The target is the transcription elongation factor SPT4 homolog from Saliceae.

Target sequence: MGSAAAQIPTSFGHELRACLRCRLVKTYDQFRESGCENCPFFKMDEDHERVVDCTTPNFTGIISVMDPSRSWAARWLRIGRFVPGCYTLAVSEALPEDLQNLCEDERVPYIPPKRV

Starting antibody Fv: VH: EVQLLESGGGLEQPGGSLRLSCVVSGFTFSDGMHNWVRQAPGKGLEWVAIIDYDGSSIYHADSVKGRFTISRDDSKNTLFLQMNNLRAEDTAVYYCTTFLYDIGLGLIDFWGQGTLVTVSS VL: DIVMTQSPLSLPVSPGEPASISCRSTQSLFLDGLNFLDWYLQKPGQSPQLLIYLASNRYSGVPDRFSGSGSGTYFTLKISRVEAEDFGVYYCVQFVTPERTFGQGTKLEIK

This is the structural model for those sequences.
Amino acid sequence: MGSAAAQIPTSFGHELRACLRCRLVKTYDQFRESGCENCPFFKMDEDHERVVDCTTPNFTGIISVMDPSRSWAARWLRIGRFVPGCYTLAVSEALPEDLQNLCEDERVPYIPPKRV
Amino acid sequence: EVQLLESGGGLEQPGGSLRLSCVVSGFTFSDGMHNWVRQAPGKGLEWVAIIDYDGSSIYHADSVKGRFTISRDDSKNTLFLQMNNLRAEDTAVYYCTTFLYDIGLGLIDFWGQGTLVTVSS
Amino acid sequence: DIVMTQSPLSLPVSPGEPASISCRSTQSLFLDGLNFLDWYLQKPGQSPQLLIYLASNRYSGVPDRFSGSGSGTYFTLKISRVEAEDFGVYYCVQFVTPERTFGQGTKLEIK
């Protein structure tokens, strides 16, 4: 069956951040504790600088997806291949270039946000 | 510049066939979910068919199921609608439309100008 | 089979006045915390253009006089002050399923 679910934010009143690659939403503390479940290669756990570099507080909207591989909503939103969890609809920043290079080195897809 | 250019419309008899084409440019063809939507003269919009961005899922409206087939040729950036066993109620302008989700801009939506299909004796 | 029903089907309004259009679905469009309902405007002789996606998000370039609201099976599009460029036919459409089912349309026309 599918991958283990990502952590769910413990409160929406805490500092929420979105992963710049996969759009997973968790609190800063959750990213600091165990990183991004879709992006273990970022190695955010116990690394403040990595959390700040790989995530953003500047995002719009949240969707909770329990079965992304079987959800038409998840297909429309391009999160159908990620683990169950909470995701943002959009981020306003791109992943820093050195971390984009890391994605290439790890042979994982990264599609930067398009600009007007 | 994004463009969706439909062609292949025209006049046909009931029971006949037509093949519509939509050439897509200005964005990566595999980033979009591609649709046909039709509009009969003086009527509203009716969804006809969808093919997802990797071709793995295809759906047709009940009104056309078994008669129409959506397909794609990624090497030519072209979406198709094969229309068989045409009926008078298939008379409509057929729009090619693409739904694209960008992680920074959100939903992006493109429509062609449409191609007219007329089915009459 | 989801059926989308719009009301009213014709809405005469003078420029400067507010307008409100409703859309009902026979099944909930709420999934995973979002409502999978879009609003389109089709001006005479033009292809449809997206106004609102996921019930309440304005599409790029859409003026803030347009707003969407609602949840589940009942949704509303509001125009706070109608302008000349707003006349045309408005459609709601669901996409919680692959069948992107449209409502019948609401013609916004000059009173």
């Amino acid at each position: 069956m599918g991958s283990a679910a990502a952590q769910i934010p413990t409160s929406f009143g805490h500092e929420l951040r979105a992963c710049l690659r996969c759009r997973l939403v968790k609190t800063y503390d959750q990213f600091r504790e165990s990183g991004c479940e879709n992006c273990p290669f970022f190695k955010m756990d116990e690394d403040h600088e990595r959390v700040v570099d790989c995530t953003t507080p500047n995002f719009t909207g949240i969707i909770s997806v329990m079965d992304p591989s079987r959800s038409w909503a998840a297909r429309w939103l391009r999160i159908g291949r990620f683990v169950p969890g909470c995701y943002t609809l959009a981020v306003s920043e791109a992943l820093p270039e050195d971390l984009q290079n890391l994605c290439e080195d790890e042979r994982v897809p990264y599609i930067p946000p398009k600009r007007v | 510049e994004v463009q969706l250019l439909e062609s292949g419309g025209g006049l046909e008899q009931p029971g006949g066939s037509l093949r519509l084409s939509c050439v897509v440019s200005g964005f990566t063809f595999s980033d979009g979910m591609h649709n046909w939507v039709r509009q009969a003269p003086g009527k509203g919009l009716e969804w006809v068919a969808i093919i997802d961005y990797d071709g793995s899922s295809i759906y047709h409206a009940d009104s056309v199921k078994g008669r129409f087939t959506i397909s794609r040729d990624d090497s030519k950036n072209t979406l198709f609608l094969q229309m068989n066993n045409l009926r008078a109620e298939d008379t409509a302008v057929y729009y090619c439309t693409t739904f694209l989700y960008d992680i920074g801009l959100g939903l992006i939506d493109f429509w062609g100008q449409g191609t007219l299909v007329t089915v009459s004796s | 089979d989801i059926v989308m029903t719009q009301s009213p089907l014709s809405l005469p309004v003078s420029p400067g006045e507010p307008a409100s259009i409703s859309c009902r679905s026979t099944q909930s469009l709420f999934l995973d915390g979002l409502n999978f309902l879009d609003w389109y405007l089709q001006k005479p002789g033009q292809s449809p253009q997206l106004l609102i996606y996921l019930a309440s998000n304005r599409y790029s370039g859409v003026p803030d006089r347009f707003s969407g609201s609602g949840s589940g099976t009942y949704f509303t599009l509001k125009i706070s002050r109608v302008e000349a460029e707003d006349f045309g036919v408005y459609y709601c459409v669901q996409f919680v399923t692959p069948e992107r089912t449209f409502g019948q349309g609401t013609k916004l026309e000059i009173k």

Nothing was measured in the laboratory: all structures and effects on binding are a model's predictions.

## Variant 1: H:Asp102 and L:Phe95

The first variant combined H:Asp102Tyr in CDR-H3 with L:Phe95Tyr in CDR-L3 (H: and L: mark the heavy and light chains, each numbered sequentially, and target residues have no prefix). The aspartate lay against Pro113 and Lys114 and hydrogen-bonded to the Lys114 backbone, while the phenylalanine touched Trp76.

Predicted binding was reduced, and the starting Fv remained the working design. The variant could not be placed reliably on the target, so either enlarged side chain may have been responsible.

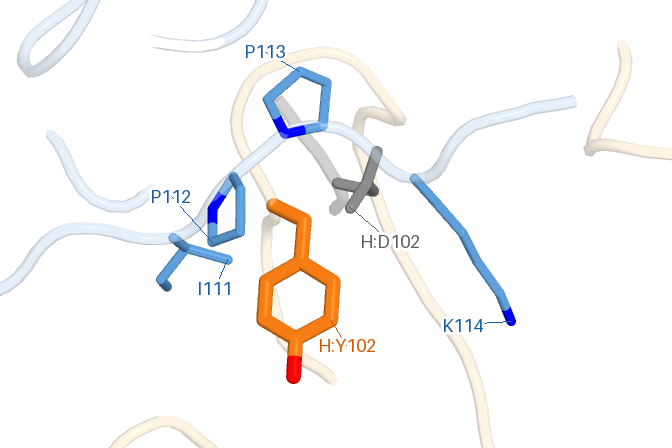
H:Asp102Tyr near Pro113 and Lys114, with the old side chain in gray, the new one in orange and target residues in blue. Here and below, any dashes link polar atoms that lie close in one sampled model; the text goes by what most predictions agree on, which may be fewer bonds.

## Variant 2: L:Leu54

L:Leu54Ile altered a CDR-L2 residue that rested against Leu89. Predicted binding was essentially unchanged, and the leucine stayed. Isoleucine, which branches closer to the backbone, made no consistent target contact, suggesting that this touch on Leu89 contributed little.

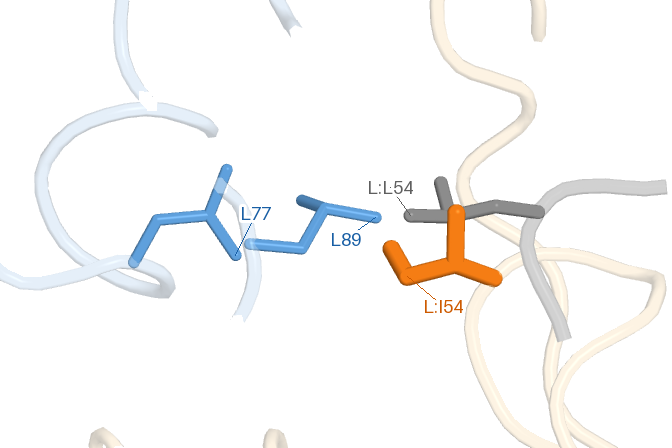
L:Leu54Ile beside Leu77 and Leu89.

## Variant 3: L:Gly33

L:Gly33Val added a side chain at a CDR-L1 position that had no lasting contact with the target. The variant underperformed in silico and was dropped. No dependable binding geometry emerged. Glycine allows backbone angles that valine disfavors, so the change may have distorted the loop between two contacting residues.

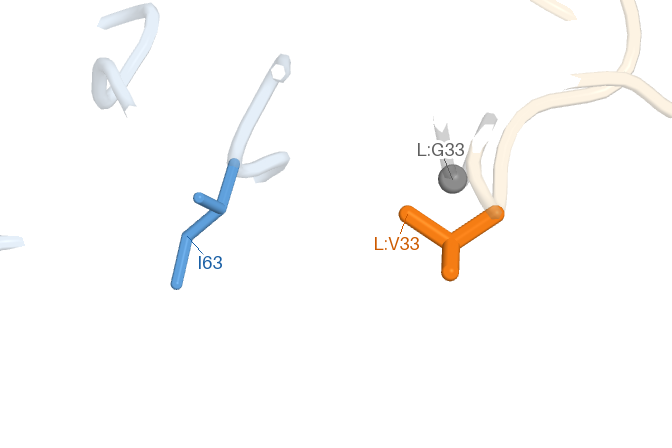
L:Gly33Val near Ile63.

## Variant 4: H:Asp102 and H:Ile103

H:Asp102Trp and H:Ile103Phe put adjacent aromatics into CDR-H3. The aspartate engaged Pro113 and Lys114, while the isoleucine touched Arg23 and Pro113 and shared a backbone hydrogen bond with Val91.

The pair was predicted to weaken binding and was discarded. The modelled complex was too uncertain to assign contacts. Crowding is plausible, although neither ring was tested alone.

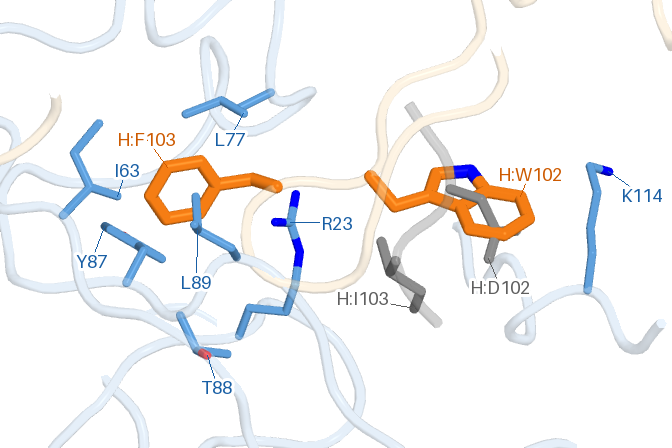
H:Ile103Phe and H:Asp102Trp laid onto the earlier design's pose, near Arg23, Leu89 and Lys114.

## Variant 5: H:Asp102 and L:Arg100

H:Asp102Asn removed the charge beside Pro113 and Lys114, and L:Arg100His shortened a CDR-L3 residue that leaned on Trp76. The variant scored about level with the working design and was not adopted.

Asparagine preserved the aspartate's contacts, including the bond to the Lys114 backbone, so size and hydrogen bonding may matter more here than charge. The histidine only grazed Trp72, while new hydrogen bonds joined H:Ser57 to Arg75 and the L:Phe95 backbone to Trp72.

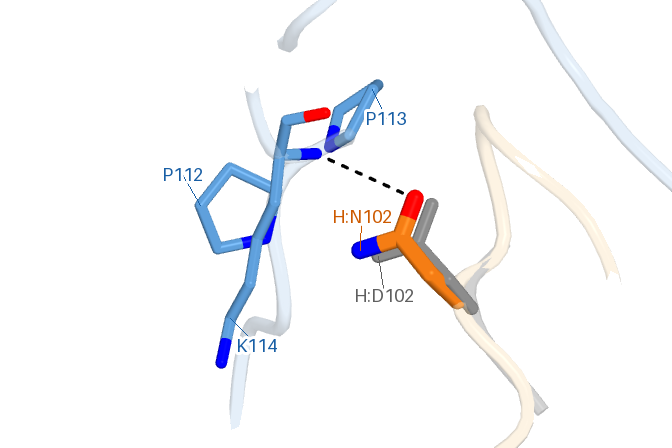
H:Asp102Asn beside Pro112, Pro113 and Lys114.

## Variant 6: H:Ser56 and L:Leu34

H:Ser56Pro replaced a CDR-H2 serine hydrogen-bonded to Arg75, and L:Leu34Asn replaced a CDR-L1 leucine lying against Ile63 and Leu89. Predicted binding was about the same, and neither change was kept.

The binder shifted on the target. Proline made no persistent contact, the H:Asp54 salt bridge to Arg81 disappeared, and H:Tyr101 lost some interactions. New contacts may have compensated, among them a hydrogen bond from the asparagine to the Ser64 backbone.

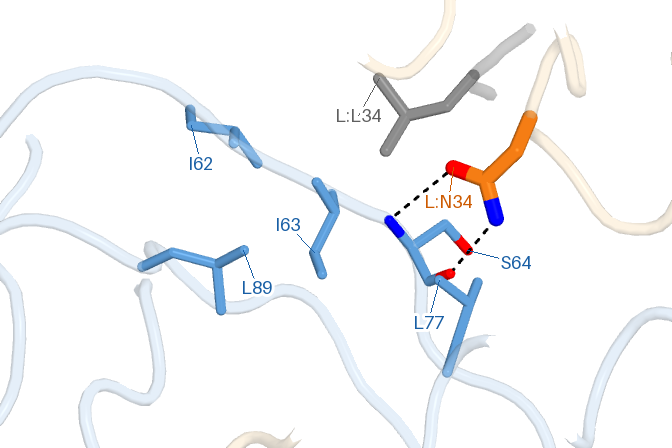
L:Leu34Asn near Ile63, Ser64 and Leu89.

## Variant 7: L:Leu34 and L:Arg100

L:Leu34Met was paired with L:Arg100Tyr. The leucine had touched Ile63 and Leu89, and the arginine Trp76. In silico, the variant roughly matched the working design, which was retained.

Methionine reached Ile63 and Leu77, and tyrosine settled against Trp72, while H:Tyr101 and L:Leu54 picked up Trp76. One set of nonpolar contacts seems to have replaced another of similar value.

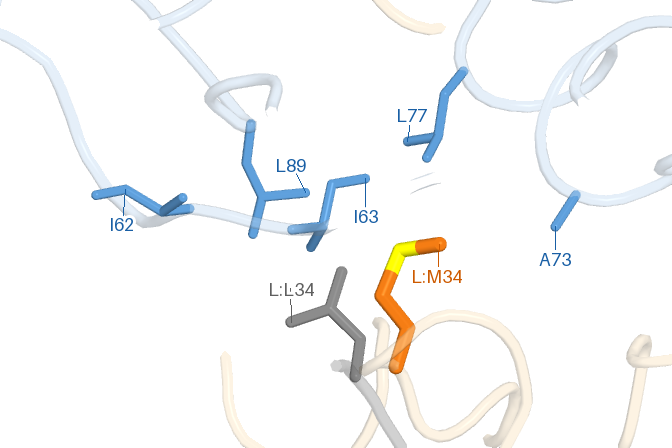
L:Leu34Met among Ile63, Leu77 and Leu89.

## Variant 8: H:Ile50

H:Ile50Pro changed a CDR-H2 residue in contact with Trp76. It scored below the working design and was set aside. No reliable bound arrangement was found. Proline restricts the backbone and lacks an amide hydrogen, so it may have disturbed the strand supporting this loop.

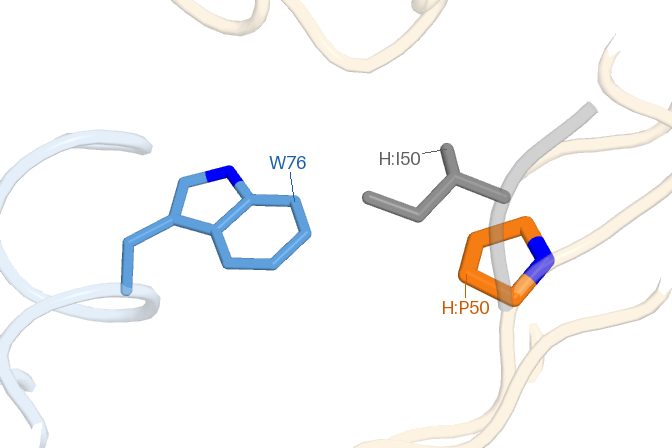
H:Ile50Pro next to Trp76.

## Variant 9: H:Tyr101 and L:Asp32

H:Tyr101Val in CDR-H3 came with L:Asp32Glu in CDR-L1. The tyrosine touched Arg23, Leu77, Arg78 and Leu89 and hydrogen-bonded to the Leu89 backbone. The aspartate touched Ile63 and bonded backbone to backbone with Ser64.

Predicted binding hardly moved, so the working design stood. Valine kept only Leu77, while glutamate met Val65 and hydrogen-bonded to Ser71. Either the tyrosine mattered less than its reach implied, or the glutamate offset its loss.

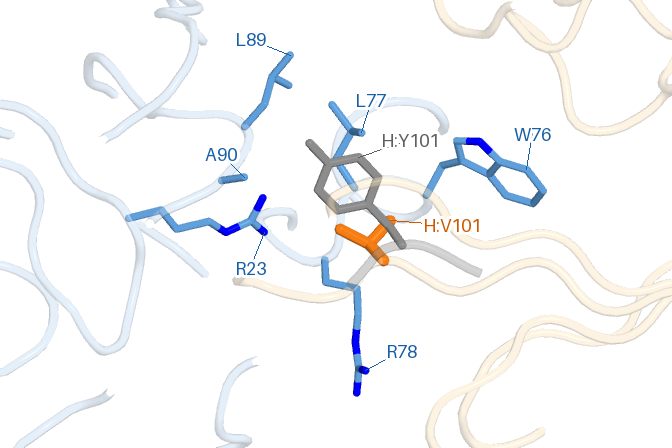
H:Tyr101Val near Arg23, Leu77, Arg78 and Leu89.

## Variant 10: H:Ile108 and L:Asp32

H:Ile108Glu placed an acid at a CDR-H3 position with no regular target contact. L:Asp32Phe replaced the aspartate beside Ile63 and Ser64. The variant outperformed the working design in silico, and both changes were carried forward.

Glutamate formed a salt bridge with Lys114. Phenylalanine spread across Ile63, Val65, Ala73 and Ala74, a nonpolar patch chemically better suited to a ring than to a carboxylate, which is costly to strip of water. Either or both could explain the gain.

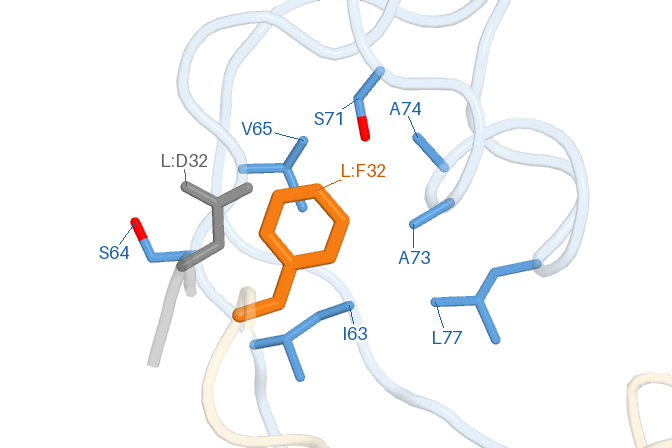
L:Asp32Phe beside Ile63, Val65, Ala73 and Ala74.

## Variant 11: H:Phe99 and L:Phe32

H:Phe99Leu removed a CDR-H3 ring that rested on Trp76, and L:Phe32Asp restored the acid at the nonpolar patch. Predicted binding was greatly reduced, and both phenylalanines stayed.

Leucine still touched Trp76. Aspartate touched Ile63 and hydrogen-bonded to Ser71 but no longer covered Val65, Ala73 or Ala74. Uncovering that patch probably hurt, though the loss of aromatic contact with Trp76 may have done so too.

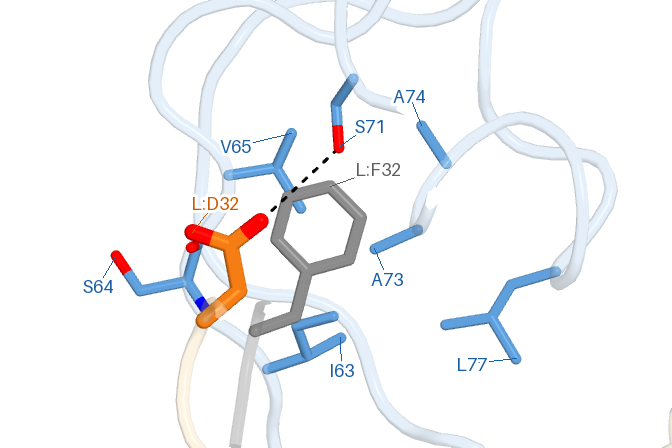
L:Phe32Asp near Ile63, Val65, Ser71 and Ala73.

## Variant 12: L:Leu34

L:Leu34Tyr enlarged the CDR-L1 residue touching Ile63 and Leu89. The variant scored far below the working design and was rejected.

Tyrosine touched the same residues. Elsewhere, H:Leu105 lost Lys114 and L:Ser60 gained a hydrogen bond to Arg115. These contacts do not explain so large a drop. Since asparagine and methionine had been tolerated in earlier pairs, the ring may have been too bulky, particularly with L:Phe32 now nearby.

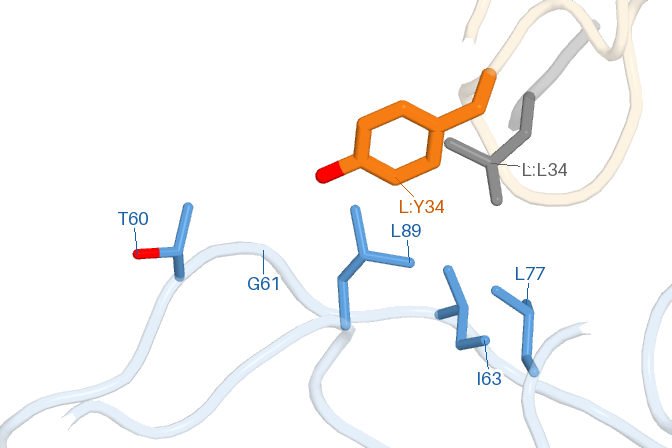
L:Leu34Tyr among Ile63, Leu77 and Leu89.

## Variant 13: H:Ile103

H:Ile103Gly removed a CDR-H3 side chain that now touched Arg23, Val91 and Pro113. The change was predicted to strengthen binding and entered the working design.

Glycine kept the backbone hydrogen bond with Val91, and the surrounding contacts rearranged. H:Tyr53 reached Arg78, H:Leu100 reached Ile111, and the H:Tyr101 packing moved from Arg78 to Trp76. H:Ile50 lost Trp76, and H:Asp31 lost its backbone bond to Arg78. A smaller, more flexible residue may have let the loop settle more comfortably.

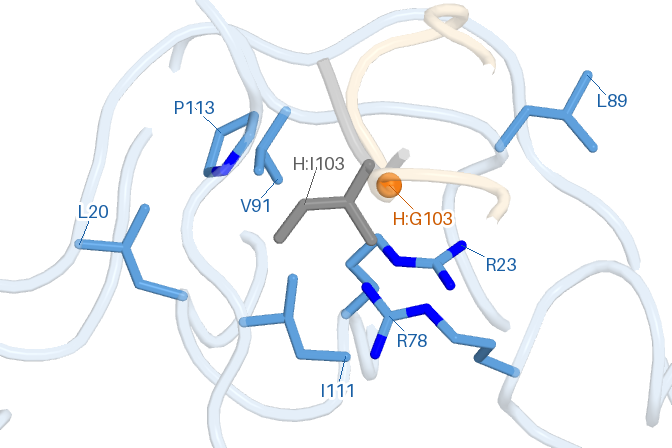
H:Ile103Gly near Arg23, Val91, Ile111 and Pro113.

## Variant 14: H:Asp52 and H:Phe99

H:Asp52Glu lengthened a CDR-H2 acid salt-bridged to Arg75, and H:Phe99Arg replaced the ring against Trp76. The pair underperformed in silico and was not kept.

Both interactions survived, so the contacts offer no clear cause. The longer acid may have fitted less well, or the arginine may have been costly to bury near an already positive stretch of the target.

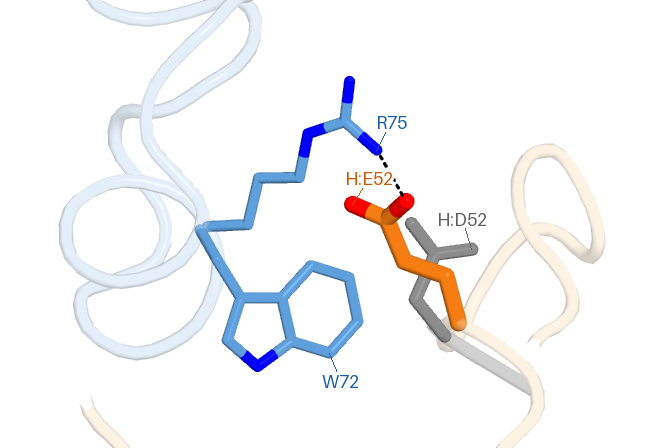
H:Asp52Glu beside Trp72 and Arg75.

## Variant 15: H:Asp31 and H:Gly103

H:Asp31Leu changed a CDR-H1 residue touching Ile111, and H:Gly103Leu restored bulk where the backbone bonded to Val91. Predicted binding was reduced, leaving the working design as it was.

Both contacts persisted, and H:Leu103 also met Arg23. However, H:Leu100 lost Ile111 and H:Asp102 lost a backbone bond to Arg78. This fits a preference for glycine in that loop, though H:Asp31Leu may share the blame.

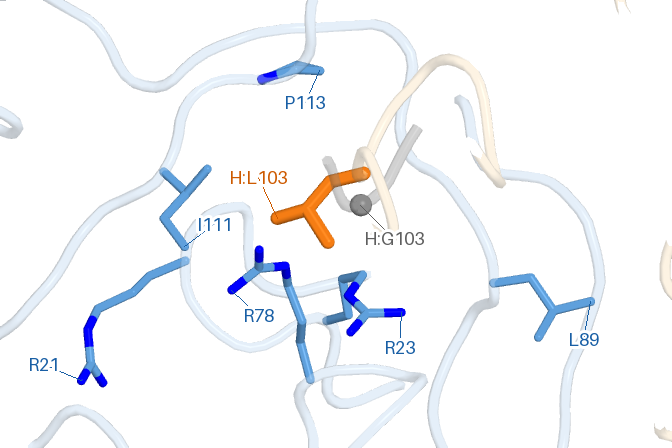
H:Gly103Leu near Arg23, Arg78 and Ile111.

## Variant 16: L:Phe36 and L:Thr97

L:Phe36Leu trimmed a CDR-L1 residue lying against Ala73 and Trp76, and L:Thr97Arg changed a CDR-L3 residue that just brushed Trp72. The variant scored on a par with the working design, and neither change was adopted.

Leucine had no stable target contact, and arginine stayed at the margin. H:Asp31 gained a salt bridge and a backbone hydrogen bond with Arg78, perhaps offsetting both the missing ring and other lost Arg78 contacts.

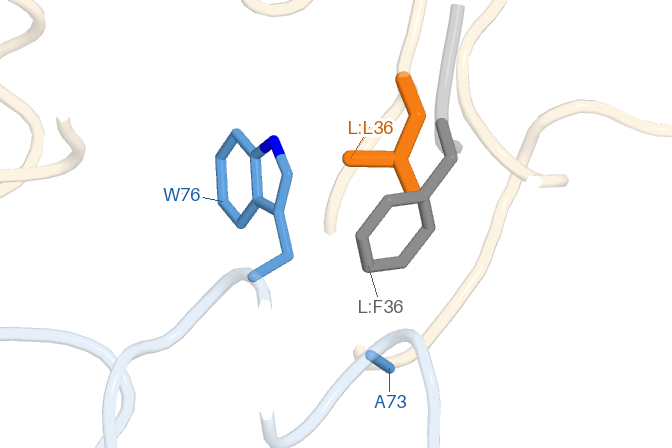
L:Phe36Leu beside Ala73 and Trp76.

## Variant 17: H:Tyr101 and L:Phe95

H:Tyr101Val was tried again, this time with L:Phe95His. The tyrosine now touched Trp76 and Leu77, with hydrogen bonds to the Leu89 backbone and, through its own backbone, to Arg78. The phenylalanine rested on Trp76.

Predicted binding was improved, and both changes were kept. Valine retained the Trp76 and Arg78 interactions, while histidine both touched and hydrogen-bonded to Trp76. Backbone bonds also formed from H:Gly103 to Ile111 and from H:Asp31 to Arg78. Histidine may suit tryptophan by offering a flat ring with a polar atom. However, valine's earlier neutral result came with another partner and background, so neither change can take sole credit.

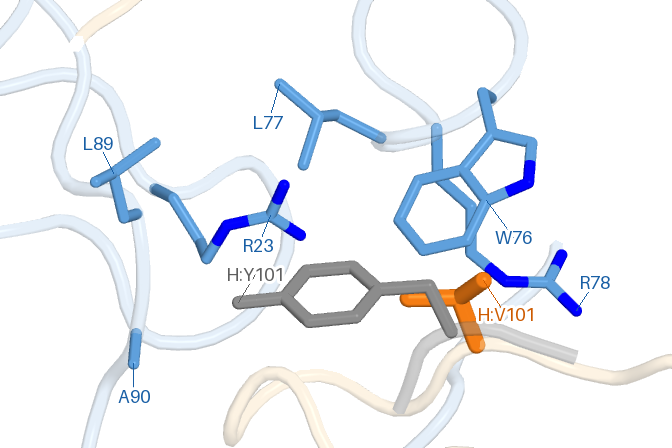
H:Tyr101Val near Trp76, Leu77, Arg78 and Leu89.

## The resulting design

Variant 17 was the best overall and scored far above the starting Fv. It carried H:Tyr101Val, H:Ile103Gly, H:Ile108Glu, L:Asp32Phe and L:Phe95His.

Final sequence: VH: EVQLLESGGGLEQPGGSLRLSCVVSGFTFSDGMHNWVRQAPGKGLEWVAIIDYDGSSIYHADSVKGRFTISRDDSKNTLFLQMNNLRAEDTAVYYCTTFLVDGGLGLEDFWGQGTLVTVSS VL: DIVMTQSPLSLPVSPGEPASISCRSTQSLFLFGLNFLDWYLQKPGQSPQLLIYLASNRYSGVPDRFSGSGSGTYFTLKISRVEAEDFGVYYCVQHVTPERTFGQGTKLEIK

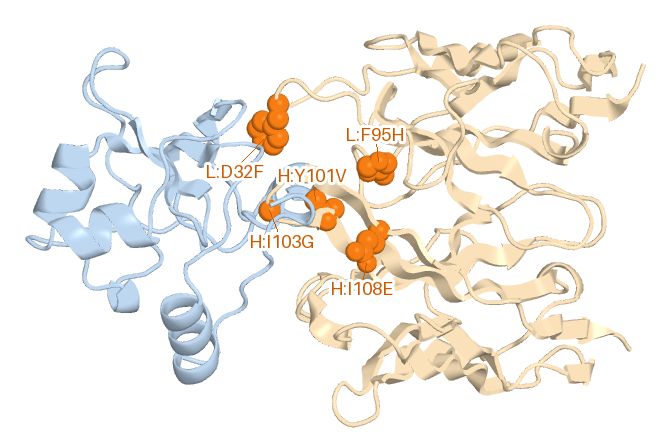
The whole final complex, with the target in pale blue, the binder in pale orange and side chains that differ from the start as orange spheres.

The confidently modelled final interface centered on the target helix bearing Trp72 and Trp76. The predictions favor surrounding these with rings and nonpolar side chains: H:Phe99, H:Val101, L:Phe36, L:Leu54 and the hydrogen-bonding L:His95 at Trp76, and H:Met33, H:Ile50, H:Tyr59 and L:Pro98 at Trp72. They also favor a hydrophobic ring, L:Phe32, over Ile63, Val65, Ala73 and Ala74, with a medium-sized neighbor such as L:Leu34.

Around this core, the favored designs matched basic target residues with acids: H:Asp52 with Arg75, H:Asp54 with Arg81 and H:Glu108 with Lys114. In CDR-H3, the predictions favor a compact polar residue such as H:Asp102, followed by H:Gly103, which bonds to Val91 and Ile111 through its backbone. That glycine was the only gain isolated by a single change.

The predictions argue against tyrosine in place of L:Leu34, valine in place of L:Gly33 and proline in place of H:Ile50. With less certainty, because the changes came in pairs, they also favor keeping H:Phe99 and L:Phe32 aromatic and avoiding bulky replacements for H:Asp102 and H:Gly103.